Designing a minibinder against BkdR

Our target was BkdR, a bacterial transcriptional regulator of isoleucine and valine catabolism.

Target sequence: MHLLEEQGVIDGYVALLNPAAVDLRFTAFVRITLERQDKATVEHFAKEMEKAPEVLECHLMAGSYDYLLRVTVRDLDDYQRFQMETLTKIKGIRNVETEIPLKRIKQTTRLPI

Starting binder: SASRGRLRLEAAAPGLGGYNQTMVFYAEEDEVVDLLEELFASYAKYRKNPEYRRYFLNILDAVEKALPEEFREDFARIRRKYEQ

Here is the predicted structure of the unmutated complex.
Amino acid sequence: MHLLEEQGVIDGYVALLNPAAVDLRFTAFVRITLERQDKATVEHFAKEMEKAPEVLECHLMAGSYDYLLRVTVRDLDDYQRFQMETLTKIKGIRNVETEIPLKRIKQTTRLPI
Amino acid sequence: SASRGRLRLEAAAPGLGGYNQTMVFYAEEDEVVDLLEELFASYAKYRKNPEYRRYFLNILDAVEKALPEEFREDFARIRRKYEQ
């Protein structure tokens, strides 16, 4: 174990929390389109996403929209608060498309090794 | 689940920050009423702020337009419940 950490094969340790036990029962997948693709706009958005604890994933996409977020909060009301307090304050957003998954069939950090 | 099918409800409305917002809800038919109750409950919580009230009313209007006809009476009933 110590050797695997030094080699960078083991990147760290985290507890696997039951989301229901910590009242994080709502997940949204959010597609963001920016007004412009200039460096300043992109870097500002990325920095704000890095600071937002509700955002568990943020990916720059090659396609019809720019970013895909996975947002975890308590409920729909809490998601609206996240939008009102976080997304509205980020300059340069043109479109926000929120998709709320019906069912989580599978979500794992286990690698197929 | 004894649902008759899956619905995709797409609601587009202006965002508070001046951006375009679309919300896409995937719901089984037997879950649609619960979804409407959640949306109206959120509206009721924030409607004291005029800006948030307009924002949520825009979303609710968009959801009403996106609903299949068989749910329009449910929408009207729930609206009346929260607009007392």

Every structure and binding outcome here was a computed prediction, and none was measured.

We began with E31W, in the binder's first helix, where the glutamate only grazed the target's L102. With this mutation, the binder was predicted to bind worse. The model could not place it reliably on the target, and such a marginal original contact offered little explanation. The starting design remained the incumbent, our best so far.

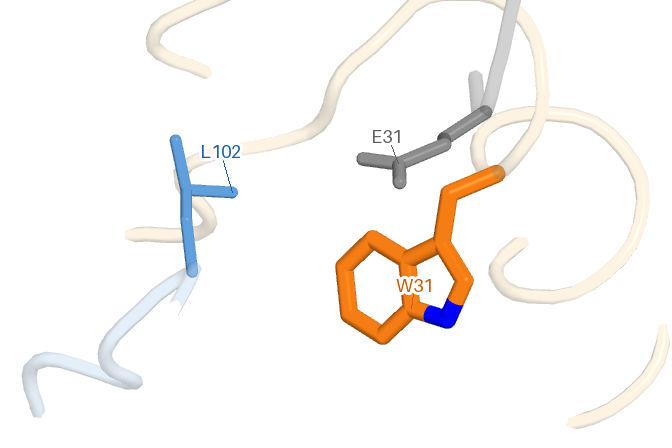
E31W near the target's L102, with the old side chain in gray, the new one in orange and target residues in blue. Only one of the repeated predictions is pictured each time, with dashes for its possible hydrogen bonds; the description keeps to bonds found in a majority of the models.

Next came F25N+Y55V. F25, on the binder's second strand, rested against the target's I100, while Y55, in the second helix, hydrogen-bonded to the target's Q80 and Q83. Introducing the pair lowered predicted binding, again with no dependable pose. Asparagine is a poor partner for isoleucine, and valine has no side-chain hydrogen bonds to offer, so either could have been responsible.

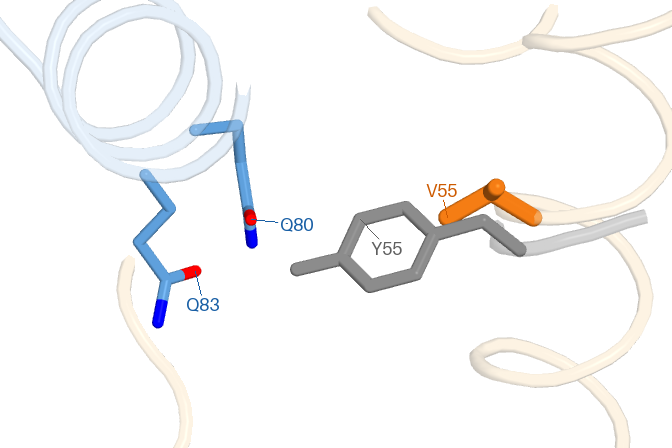
Y55V laid onto the earlier design's pose, with the target's Q80 and Q83.

Then came N20R, on the second strand. The backbone of N20 paired with the target's R94 and V96, and the residue also hydrogen-bonded to N95. The variant showed essentially unchanged predicted binding and was not kept. Arginine lost the N95 bond but preserved the pairing, suggesting that the backbone mattered most here.

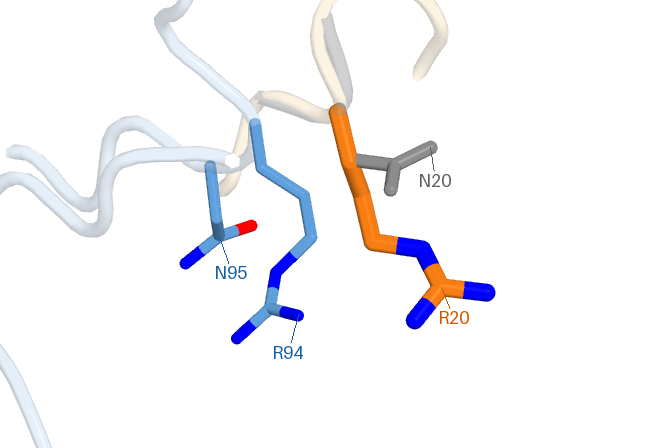
N20R with the target's R94 and N95.

Farther along that strand we tried A27L, where alanine just brushed the target's L102. This variant was predicted to be a far better binder, and it became the incumbent. Now, the leucine itself still hardly reached L102. But its neighbor Y26 gained a hydrogen bond to the target's E99, backbone pairing with I100 and packing against P101, while the binder's Y46 stopped packing against the target's D77. Leucine probably helped indirectly, settling the strand so that it paired over a longer stretch.

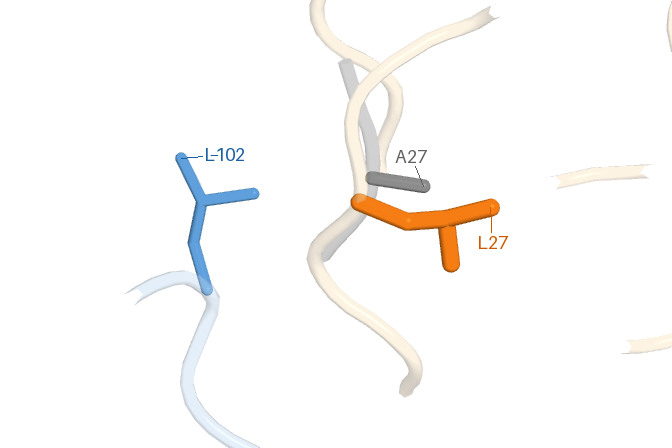
A27L with the target's L102.

On this background we revisited N20R, with asparagine still bonded to the target's R94, V96 and N95. The takeaway was that predicted binding held steady. Once more the backbone bonds survived and the N95 bond seemed dispensable. The incumbent stayed.

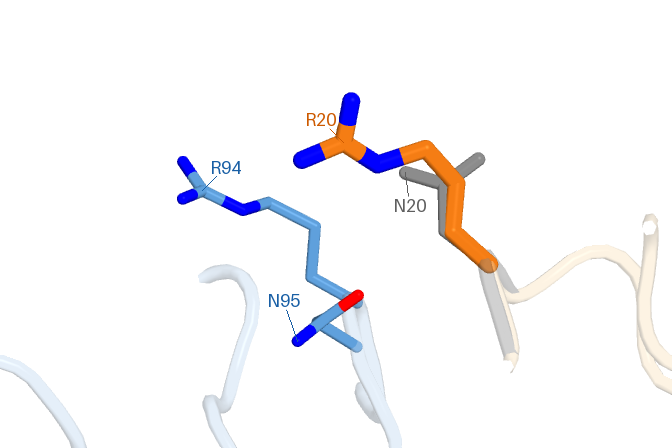
N20R on the A27L background, with the target's R94 and N95.

That brought us to Y26R. The tyrosine lay against the target's E99, P101 and L102, hydrogen-bonding to E99 and pairing with the I100 backbone. In terms of predicted binding, this was a large step backward, with no trustworthy pose. You might expect arginine to suit a nearby glutamate, but its flexible chain probably could not replace a flat ring against proline and leucine.

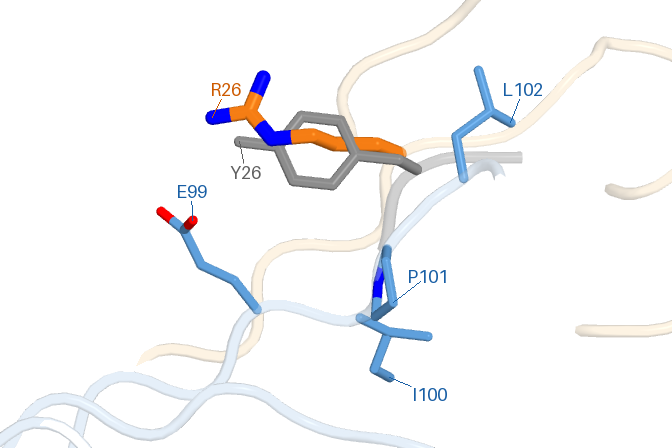
Y26R with the target's E99, I100, P101 and L102.

Back in the first helix, S42A changed a serine that hydrogen-bonded to the target's D77. With this mutation, the binder was expected to bind worse. Alanine scarcely met D77. It differs from serine only by the hydroxyl, so the missing hydrogen bond was the likely cost.

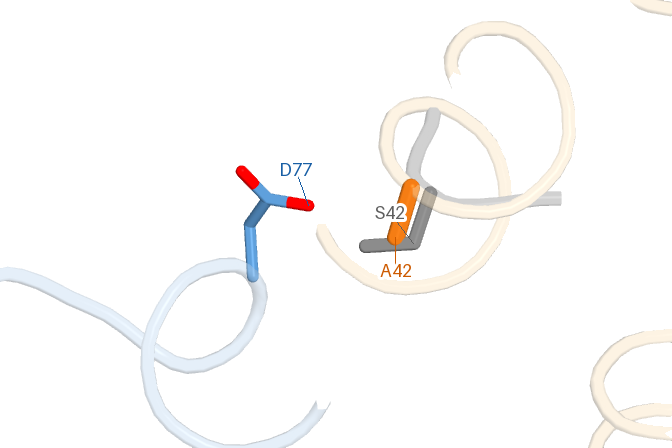
S42A with the target's D77.

Next was N20R+E38Q. N20 had its familiar bonds to the target's R94, V96 and N95, and E38, in the first helix, leaned on the target's L76. Introducing both raised predicted binding, giving a new incumbent. R20 kept the backbone pairing, and Q38 still packed against L76. Since N20R alone had been neutral on this background, E38Q was the likelier contributor, though it was never tested alone. Perhaps removing a negative charge suited a surface carrying L76 and the acidic D77.

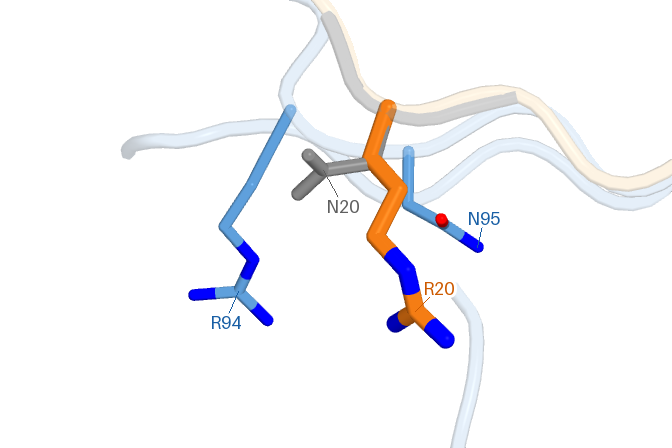
N20R with the target's R94 and N95.

We then tried Y19L, on the second strand, where tyrosine nestled against the target's L87, I93, R94 and V96. The variant showed greatly reduced predicted binding. Leucine kept I93 and picked up T88 but lost the others, and the binder's E28 came away from the target's L102. Being hydrophobic was apparently not enough, and the smaller side chain seemed unable to span this patch.

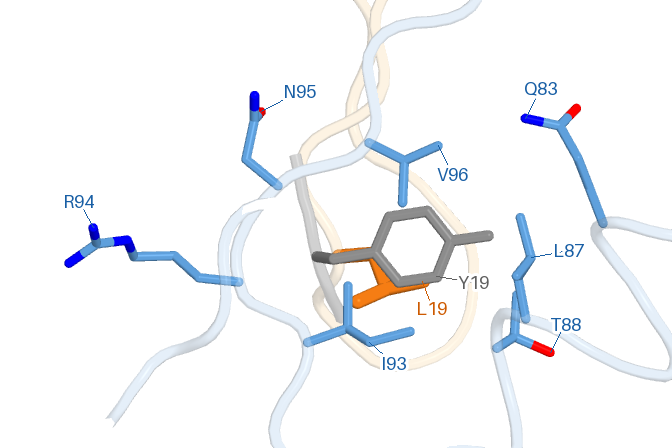
Y19L with the target's Q83, L87, T88 and I93 through V96.

K45D changed a first-helix lysine that formed a salt bridge with the target's D77. This variant was predicted to be a worse binder than the incumbent. It put one aspartate close to another, presumably turning attraction into repulsion. A new hydrogen bond from the binder's Y46 to the target's R81 did not make up for it.

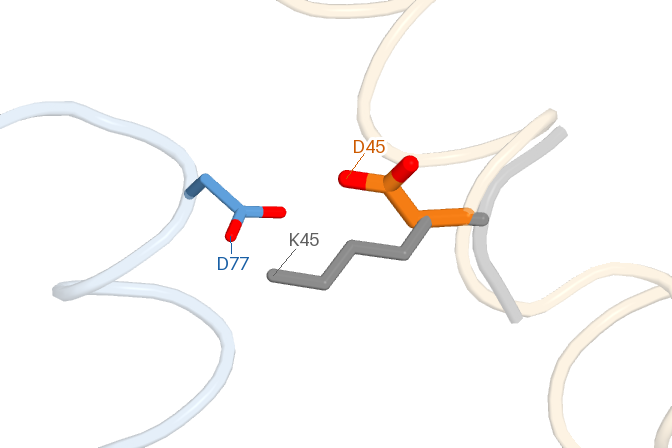
K45D with the target's D77.

With Y19F we returned to the tyrosine resting on the target's L87, I93, R94 and V96. Here, predicted binding deteriorated, though less than with leucine. Phenylalanine retained all that packing and added T88, so the contacts did not explain the loss. The comparison suggested that both the ring and its hydroxyl contributed.

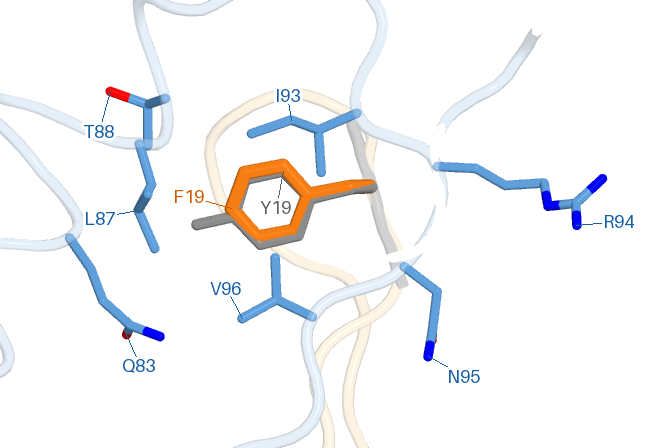
Y19F with the target's Q83, L87, T88 and I93 through V96.

Then came Q38D+F56M. Q38 sat against the target's L76, and F56, in the second helix, against Q80 and M84. For predicted binding, the pair was a major setback. D38 hardly reached L76, and M56 held only Q80. Elsewhere, the binder's Y46 left M84 for D77, S42 packed against D77, and E28 lost L102. Restoring a negative charge or uncovering M84 could each have hurt, and this design could not separate them.

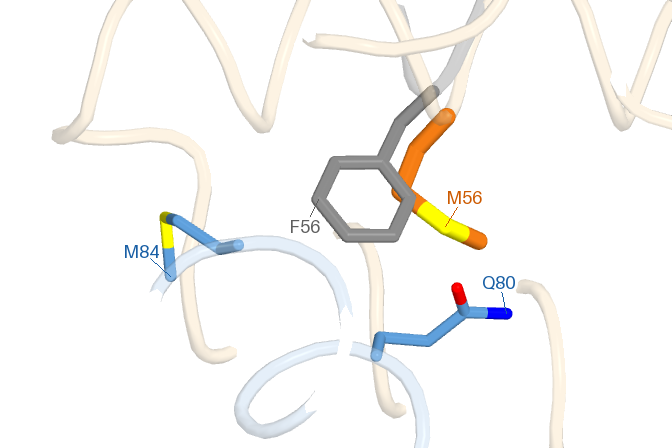
F56M with the target's Q80 and M84.

Q21Y+Y26F changed the second strand in two places. Q21 hydrogen-bonded to the target's Q83, while Y26 bonded to E99 and I100 and packed along E99, P101 and L102. With both mutations, the binder was predicted to bind far worse, and no convincing pose emerged. A bulky ring at 21 may have crowded the interface, and phenylalanine at 26 had no hydroxyl to offer E99. We could not assign the loss to either alone.

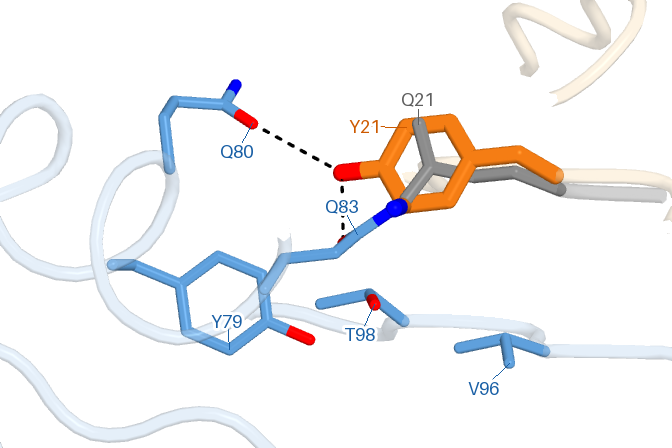
Q21Y with the target's Y79, Q80, Q83, V96 and T98.

Next was E28Y, toward the end of that strand, where glutamate lay against the target's L102. Introducing it raised predicted binding, and it joined the incumbent. Tyrosine packed against the same leucine, and an aromatic face was plausibly a better cover for it than a charged side chain.

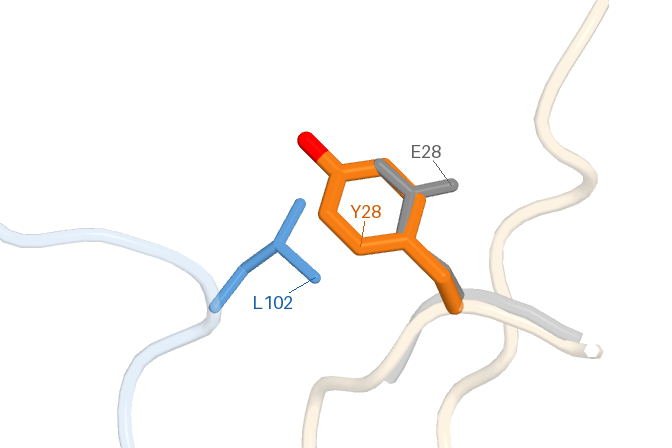
E28Y with the target's L102.

G5R+L39M combined a loop glycine that had no lasting target contact with a first-helix leucine resting on the target's L76. The variant showed about the same predicted binding and was not kept. R5 found no steady partner, and M39 only skimmed L76, so looser packing there seemed tolerable, at least in this combination.

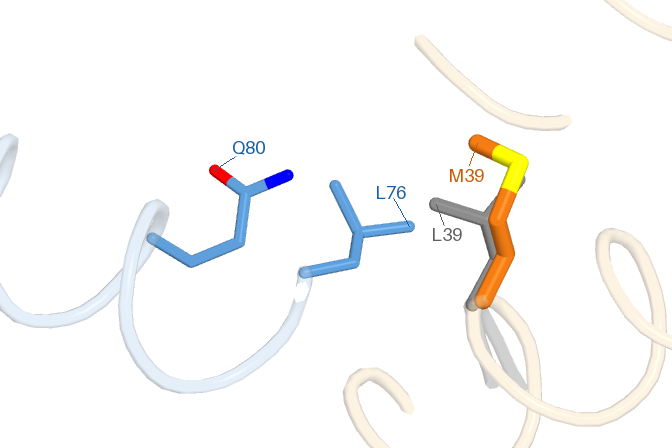
L39M with the target's L76 and Q80.

In G5R+A12S, neither the loop glycine nor the first-strand alanine had a steady contact with the target. This variant was predicted to be about as good a binder as the incumbent, which stayed. The replacements made no stable contacts either, probably explaining why so little changed.

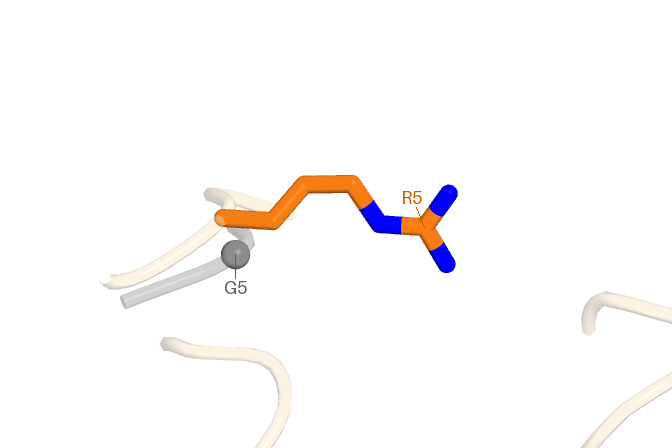
G5R, with no target residue close enough to be drawn.

The best design overall therefore carried N20R+A27L+E28Y+E38Q. It was predicted to bind far better than the starting design, with a confidently modelled interface.

Final binder: SASRGRLRLEAAAPGLGGYRQTMVFYLYEDEVVDLLEQLFASYAKYRKNPEYRRYFLNILDAVEKALPEEFREDFARIRRKYEQ

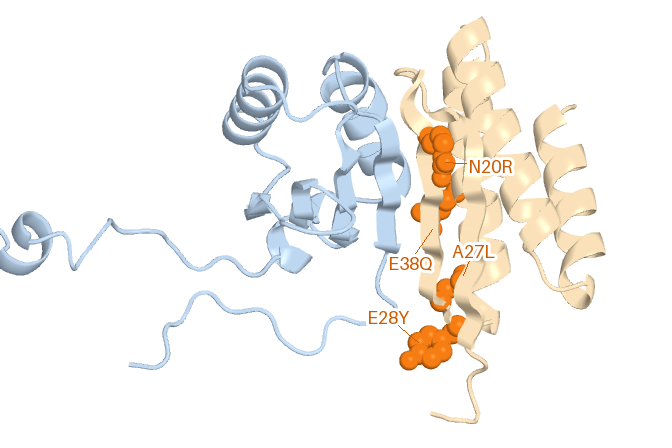
The final complex, with the target in pale blue, the binder in pale orange and side chains that differ from the start as orange spheres.

So what did this target want? The predictions favored a long binder strand pairing through positions 20, 22, 24 and 26 with the target's backbone from R94 to I100. Position 20 accepted asparagine or arginine, and leucine at 27 appeared to support the extended pairing. Tyrosine was preferred at 19, over the patch around the target's L87, I93 and V96, where it also hydrogen-bonded to Q83 in the final model. It was likewise favored at 26, beside E99 and P101, and at 28, against L102.

Against the target's helix, the predictions favored a hydroxyl at 42 and a positive charge at 45, both facing D77, and probably a neutral glutamine at 38. The best design also kept F25 against the target's L76 and I100, Q21 and Y55 bonded to Q83 and Q80 respectively, and Y46, Y52 and F56 around M84, although none of these was tested alone. The changes to avoid, by these predictions, were acidic side chains near D77, tryptophan at 31, and replacements that took the ring or the hydroxyl from the tyrosines at 19 and 26.